# Mutations in a minibinder against a bacterial type 1 glutamine amidotransferase

Target, a bacterial type 1 glutamine amidotransferase (possibly a single domain of it): MKPIRIFRHIACEGPGYLGEFLDRHQVPWELVCIDADRPVPPQVDDVSGLVFMGAQASVNDSLAWRDAELEVIRKAHQAGVPMMGICFGGQLMSKALGGEVTKGDGMEIGWYPLQRINGEEHTGWLDGLPTSFDTFHWHADTFSMPPGSEPLLKSKCFRNQAYIFGDHIGMQFHLEMTEEMVEAWLSKYGSDLMLTSRCAQSSTTITDDLSAKIKQLHQVSDVIYGNWLERVRRK

Starting binder: SVNYSPEFVRLVNQIQDDLQELYDILDDGADESDDEIMEELFEEVEELIEQMEEYIEKSDEEVREAAEEILRRIKEQYRELRQ

Folding the sequences together gives this model.
């Protein structure tokens, strides 16, 4: 099986639990560390899937690696190579496929419930999940649904939390988190908590019962990652 | 970057916890049994805002400008919740 290629844009926003999931399922994967000045590989015929992790940059910043990733996404879409985008990665995929990325009304930070959009039309992506489930959020920008995609999930503060487009999934939220990653992000990005909003939790609330929250998150992760992996394996 | 004192960070965190609790009550459909709890939360937020204002008055110009923006946003949230 050809590897899944995962793009990392900042060291603290690596694949986390996704890497553990892929290893547990004996799926080969490789990491492209954009933050360590690795070039963006332009070809997509040597991979079984692509994953785009989060970043501190805006999708709308003029960056050479961002432009190169936009082209890779378009090429992978035309070639039918399954893609997964996480936070910035979900926004980047939306932009590449004709959507828009804009600043939201405030930040969404912490543990928030997601609800299905149109509930009954998303068979094979959310099977086995309850109609509402919590995920981890840390973002200020939001994406539009790219033309030809189907909306999947929303939160109270952001209508656009996930979309599906054939075998692709774009997500605004983070399924890859570990306890160590949450703690590292609080240390590194803690100044964001000073930008109060309706959907921004305090550090105390974020870390309360963190082990149980992460365990519950990984149950959601296993379902969504498993459903995407099934599509990767069919190619 | 702005270096806020630990005391100011604590105030902002406490206010956000209180505002979040108020949002949760309203999102769940507040009734008359919630009136006392909501009023207590509003009063606590008002006290914390006063403490933020005191901190801002004592801050140097760079910290003051950034802290005033935070306070403006908090006051807007408060007014929205109060109606």
């Amino acid at each position: 099986m050809k590897p899944i290629r995962i793009f990392r844009h900042i060291a603290c926003e690596g694949p986390g639990y996704l890497g553990e999931f892929l290893d547990r399922h004996q799926v080969p994967w490789e990491l492209v560390c954009i933050d360590a000045d690795r070039p963006v590989p332009p070809q997509v015929d040597d991979v079984s899937g692509l994953v785009f992790m989060g970043a501190q940059a805006s999708v709308n910043d003029s960056l050479a690696w961002r432009d190169a990733e936009l082209e890779v996404i378009r090429k992978a879409h035309q070639a039918g190579v399954p893609m997964m985008g996480i936070c910035f990665g979900g926004q980047l995929m939306s932009k590449a496929l004709g959507g828009e990325v804009t600043k939201g009304d405030g930040m969404e930070i912490g543990w928030y419930p997601l609800q299905r959009i149109n509930g009954e039309e998303h068979t094979g992506w959310l099977d086995g999940l309850p109609t509402s489930f919590d995920t981890f959020h840390w973002h200020a920008d939001t994406f539009s649904m790219p033309p030809g995609s189907e909306p999947l999930l929303k939160s109270k503060c952001f209508r656009n939390q996930a979309y599906i487009f054939g075998d692709h999934i774009g997500m605004q939220f983070h399924l890859e988190m570990t306890e160590e990653m949450v703690e590292a992000w609080l240390s590194k990005y803690g100044s964001d908590l000073m930008l109060t909003s309706r959907c921004a939790q305090s550090s105390t609330t974020i870390t309360d019962d963190l082990s149980a929250k992460i365990k519950q998150l990984h149950q959601v992760s296993d379902v969504i990652y498993g459903n995407w992996l099934e599509r990767v394996r069919r190619k | 970057s702005v270096n806020y004192s630990p005391e100011f960070v604590r105030l902002v965190n406490q206010i956000q916890d209180d505002l979040q609790e108020l949002y949760d009550i309203l999102d769940d459909g507040a009734d008359e049994s919630d009136d006392e709890i909501m009023e207590e939360l509003f009063e606590e937020v008002e006290e914390l805002i006063e403490q933020m204002e005191e901190y801002i008055e004592k801050s140097d110009e760079e910290v003051r400008e950034a802290a005033e923006e935070i306070l403006r946003r908090i006051k807007e949230q408060y007014r929205e919740l109060r109606q």

All structures and effects on binding described here are computed, and are best read as plausible estimates rather than measurements.

## Asp17→Met

Each variant is compared with its parent, the best design so far, which at first is the starting binder. Here Asp17→Met is examined, replacing a helix 1 residue that hydrogen-bonds to target Ser202 and Thr205. Predicted binding is greatly diminished, and the parent is kept. No reliable complex emerges, probably because methionine cannot match a carboxylate as a partner for these hydroxyl-bearing residues.

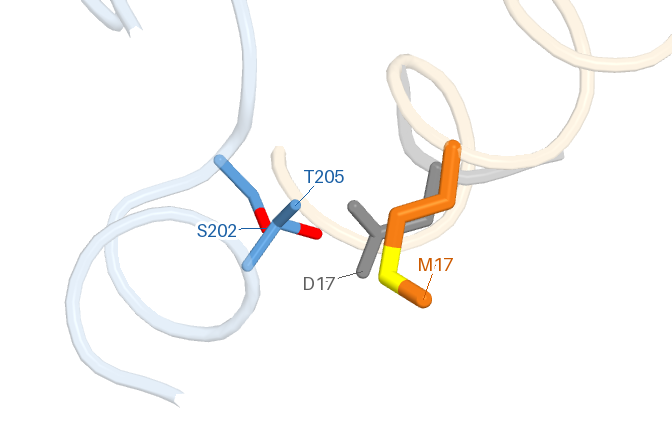
Asp17→Met beside target Ser202 and Thr205, with the old side chain in gray, the new one in orange and target residues in blue. The close-ups each come from a single predicted structure, whose polar contacts are dashed; the text follows the consensus of the predictions, so the two can differ.

## Gln16→Tyr/Ile70→Leu/Ile74→Val

Binder Gln16, in helix 1, rests against target Thr196 and hydrogen-bonds to the backbone of Ser197 and Ala200. In helix 3, Ile70 and Ile74 contact target Met194 and Thr196, respectively. Introducing the three mutations sharply decreases predicted affinity, so none is retained. The binder has no dependable placement. Loss of the glutamine amide is a plausible cause, though either aliphatic change could contribute.

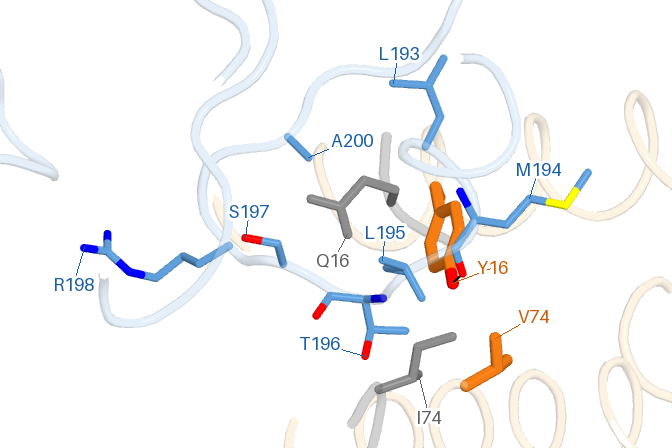
Gln16→Tyr and Ile74→Val beside target residues Leu193 to Arg198 and Ala200.

## Tyr23→Gln/Ile70→Phe

Binder Tyr23, in helix 1, lies against target Arg198, and Ile70 against target Met194. This variant performs far worse than the parent in prediction and is discarded. Its binding mode is unresolved. Glutamine may offer arginine too little flat surface, or phenylalanine may crowd the methionine.

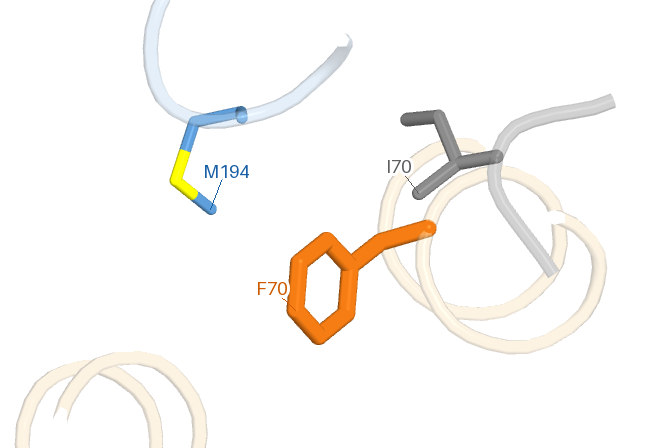
Ile70→Phe beside target Met194.

## Phe8→Met/Arg73→His

Phe8, in binder helix 1, contacts target Met194. Arg73, in helix 3, leans on target Leu195 and hydrogen-bonds to the backbone of that residue and Thr196. Relative to the parent, the pair makes the modelled interaction stronger, and both mutations are carried forward.

Met8 only grazes target Met194, while His73 keeps the backbone bond to Thr196 and packs against that residue. Binder Gln16 gains contact with target Ala200, and binder Gln77 shifts its packing from target Ser197 to Thr196. A compact histidine may let the helices settle around this loop, although its effect cannot be separated from that of Met8.

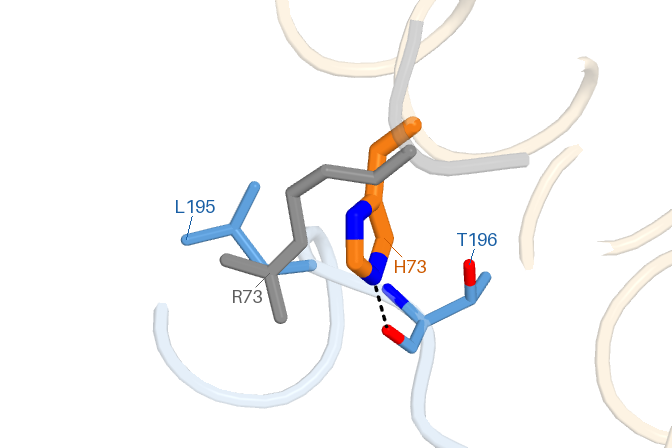
Arg73→His beside target Leu195 and Thr196.

## Ile74→His

Binder Ile74 sits against target Thr196. With histidine in its place, computed binding appears greatly diminished, and the parent stands. No credible pose is found. A rigid, polar ring is probably a poor substitute for an aliphatic surface that suits the threonine's methyl group.

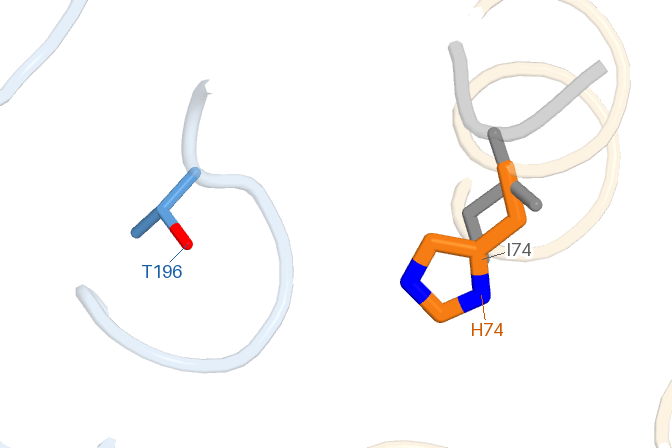
Ile74→His beside target Thr196.

## Gln77→Asp

Gln77, in binder helix 3, both packs against and hydrogen-bonds to target Thr196. The aspartate variant is predicted to be far worse than the parent and is set aside. The complex is too uncertain to interpret. In this particular background, a shorter, charged side chain may fail to replace glutamine's contacts.

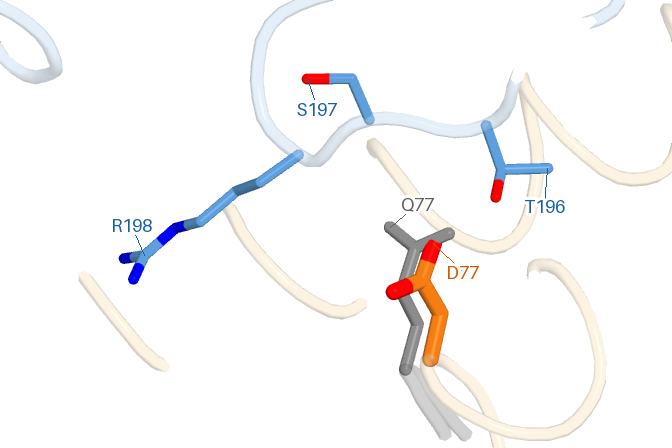
Gln77→Asp beside target Thr196, Ser197 and Arg198.

## Val12→Gly

The next mutation removes the side chain of binder Val12, which meets target Met194 from helix 1. Predicted binding is severely diminished, and valine stays. The model gives no trustworthy arrangement of the chains. Glycine both removes nonpolar surface and tends to destabilize helices, and either could explain the loss.

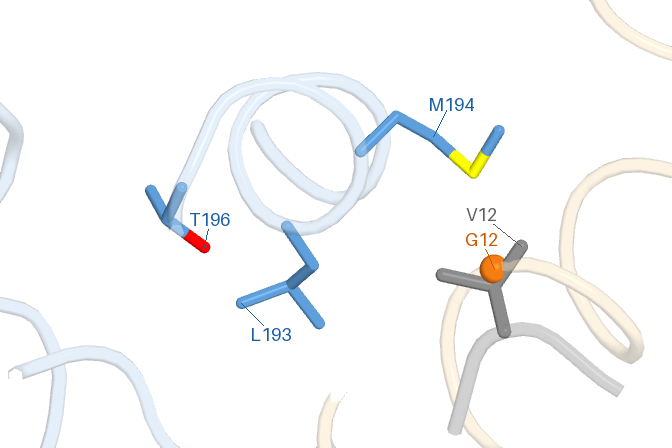
Val12→Gly beside target Leu193, Met194 and Thr196.

## Leu19→Phe

Leu19, in binder helix 1, makes only marginal contact with target Thr196. Introducing phenylalanine increases predicted affinity, and this variant becomes the parent.

The ring itself still only brushes the threonine. However, binder Gln20 gains hydrogen bonds to the target backbone at Ser197 and Ala200, while binder Val9 loses its contact with target Met194. The benefit may therefore be indirect, with the larger side chain adjusting how helix 1 sits.

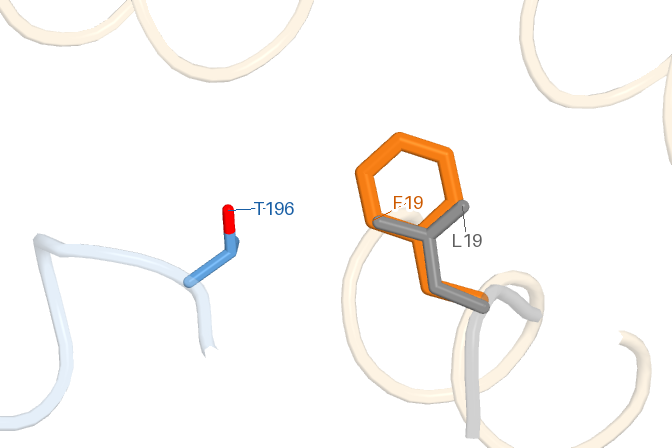
Leu19→Phe beside target Thr196.

## Asp27→Lys/Ile70→Met

Asp27, in binder helix 1, forms salt bridges with target Lys156 and Arg198, while binder Ile70 touches target Met194. The variant performs far worse than the parent in prediction and is dropped. It cannot be placed reliably on the target. Putting lysine opposite these positive charges is the likeliest cause, but Met70 may share the responsibility.

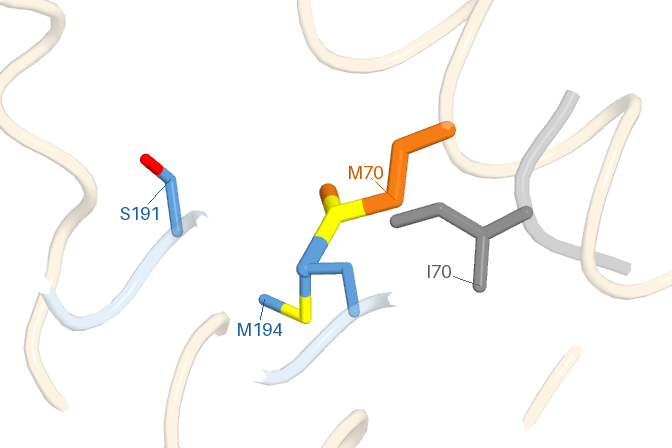
Ile70→Met beside target Ser191 and Met194.

## Gln16→Tyr/Asp27→Glu

Binder Gln16 now contacts target Thr196, Ala200 and Ser202 and retains its backbone bonds to Ser197 and Ala200. Binder Asp27 still pairs with target Lys156 and Arg198. Together, the mutations make the modelled interaction much weaker, and the parent is unchanged.

No convincing complex results. Since glutamate preserves the charge, and both Tyr16 variants fare badly, suspicion falls on the bulky ring replacing a well-fitted amide. Neither variant isolates it, however.

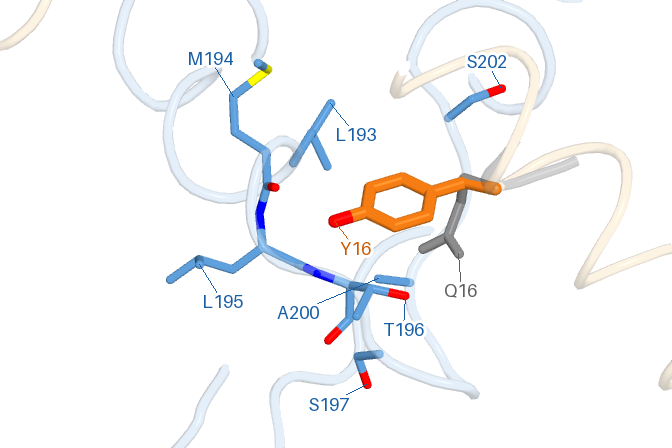
Gln16→Tyr beside target residues Leu193 to Ser197, Ala200 and Ser202.

## Tyr23→Trp/Ile70→Val/Gln77→Asp

In the parent, Tyr23 lies on target Arg198, Ile70 on target Met194, and Gln77 on target Thr196, to which it also hydrogen-bonds. With all three replaced, computed binding appears enhanced, and the set is carried forward.

Trp23 covers target Ser197 as well as Arg198, and Val70 maintains the Met194 contact. Asp77 keeps the hydrogen bond to target Thr196 without the packing, while binder Gln20 loses its bonds to the target backbone. The broader indole is a plausible source of the gain, though this is untested alone. Gln77→Asp was strongly unfavorable by itself in an earlier parent, so its effect evidently depends on the surrounding sequence.

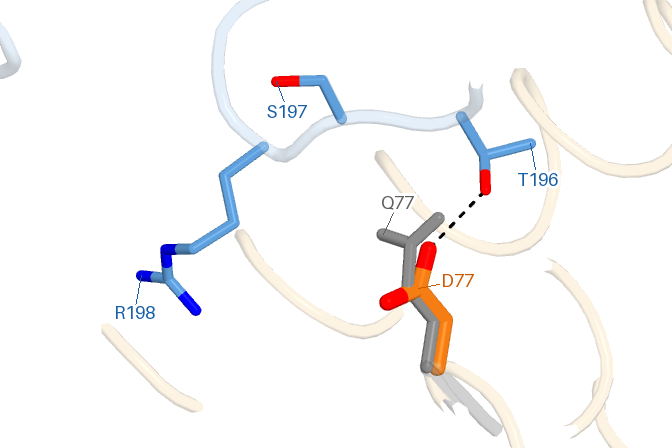
Gln77→Asp beside target Thr196, Ser197 and Arg198.

## Gln20→Asn/Asp60→Pro

Binder Gln20 now only skims target Tyr112, Ser197, Arg198 and Ala200. Asp60, in a binder loop, has no persistent target contact. The double variant is predicted to be better than the parent and replaces it.

Asn20 hydrogen-bonds to the backbone of target Ala200, and binder Gln16 gains packing against the same alanine. The shorter amide may be better positioned for this bond. Pro60 makes no steady contact but could help by stiffening its loop.

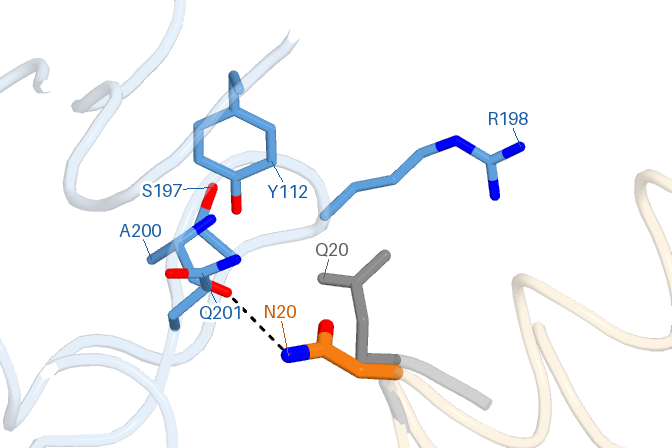
Gln20→Asn beside target Tyr112, Ser197, Arg198, Ala200 and Gln201.

## Phe19→Ile/Arg79→Asn

Here two mutations are examined: one at binder Phe19, which by now packs against target Thr196, and one at helix 3 Arg79, which has no lasting target contact. Predicted binding is diminished, and neither is adopted.

Ile19 scarcely reaches the threonine, and binder Trp23 loses contact with target Ser197. Together with the earlier leucine comparison, this suggests that an aromatic ring at position 19 supports the neighboring interface. Asn79 also lacks steady contacts, but an effect on helix stability remains possible.

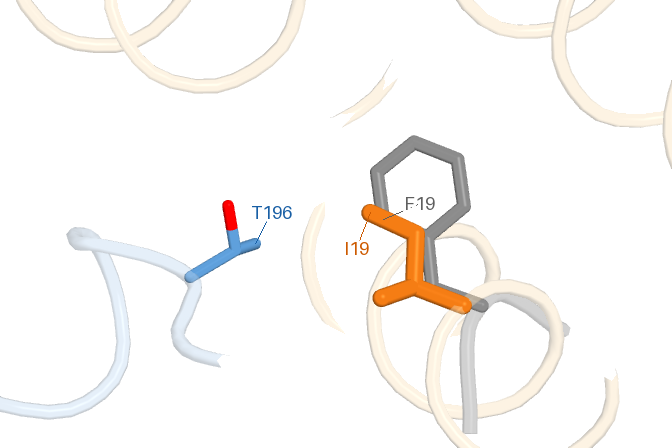
Phe19→Ile beside target Thr196.

## Val9→Ile/Asp17→Leu/Asp27→Arg

In binder helix 1, Val9 again contacts target Met194, Asp17 hydrogen-bonds to target Ser202 and Thr205, and Asp27 pairs with target Lys156 and Arg198. Introducing these mutations greatly decreases predicted affinity, so the parent is retained.

Ile9 makes only glancing contact with target Met194, and Leu17 rests on target Ser202 and Thr204 without the hydrogen bonds. Arg27 brings a positive charge close to target Lys156, and binder Ile74 loses contact with target Thr196. Removal of the aspartates probably dominates, consistent with the Met17 and Lys27 variants.

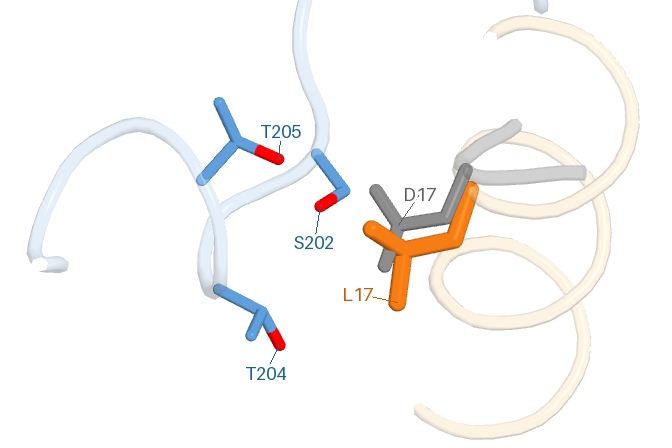
Asp17→Leu beside target Ser202, Thr204 and Thr205.

## Glu62→Ser/Glu76→Arg

Both glutamates lie in binder helix 3, and neither engages the target consistently. The variant performs about on par with the parent in prediction and is not carried forward. The replacements make no sustained contacts either, which likely explains why the altered charge matters so little.

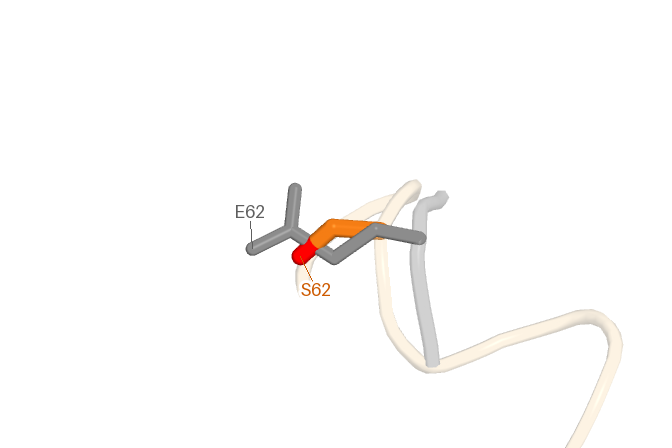
Glu62→Ser, with no target residue near enough to be drawn.

## The resulting design

The best design carries Phe8→Met/Leu19→Phe/Gln20→Asn/Tyr23→Trp/Asp60→Pro/Ile70→Val/Arg73→His/Gln77→Asp. It is predicted to bind far better than the starting binder, and its interface is modelled with confidence.

Final binder: SVNYSPEMVRLVNQIQDDFNELWDILDDGADESDDEIMEELFEEVEELIEQMEEYIEKSPEEVREAAEEVLRHIKEDYRELRQ

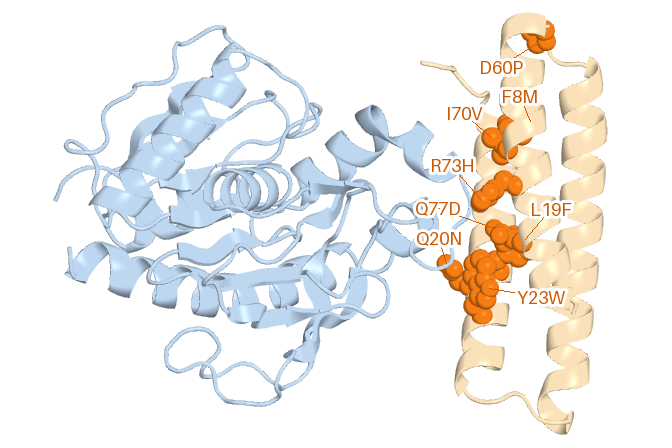
The final complex, with the target in pale blue, the binder in pale orange and side chains that differ from the start as orange spheres.

## What the predictions favor

The predictions favor nonpolar packing around target Met194, supplied by binder Tyr4, Val9, Val12 and Val70. Position 70 accommodates the β-branched isoleucine or valine, whereas leucine, methionine and phenylalanine appear only in unfavorable combinations. Around target Thr196, the preferred binder residues are an aromatic Phe19, an aliphatic Ile74 and a hydrogen-bonding His73. Position 77 adds a hydrogen bond through glutamine or, in a suitable background, aspartate.

Farther along the target, binder amides suit the exposed backbone: Gln16 bonds to Ser197 and Ala200, and Asn20 to Ala200. Binder Asn13 bonds to target Ser203, and Trp23 provides a broad aromatic face for target Ser197 and Arg198. Aspartate is favored at binder position 17, facing target Ser202 and Thr205, and at position 27, facing target Lys156 and Arg198.

The predictions argue against glycine at binder position 12, histidine at 74 and nonpolar residues at 17. On evidence from combined mutations only, they also disfavor tyrosine at 16, isoleucine at 19 and a positive charge at 27.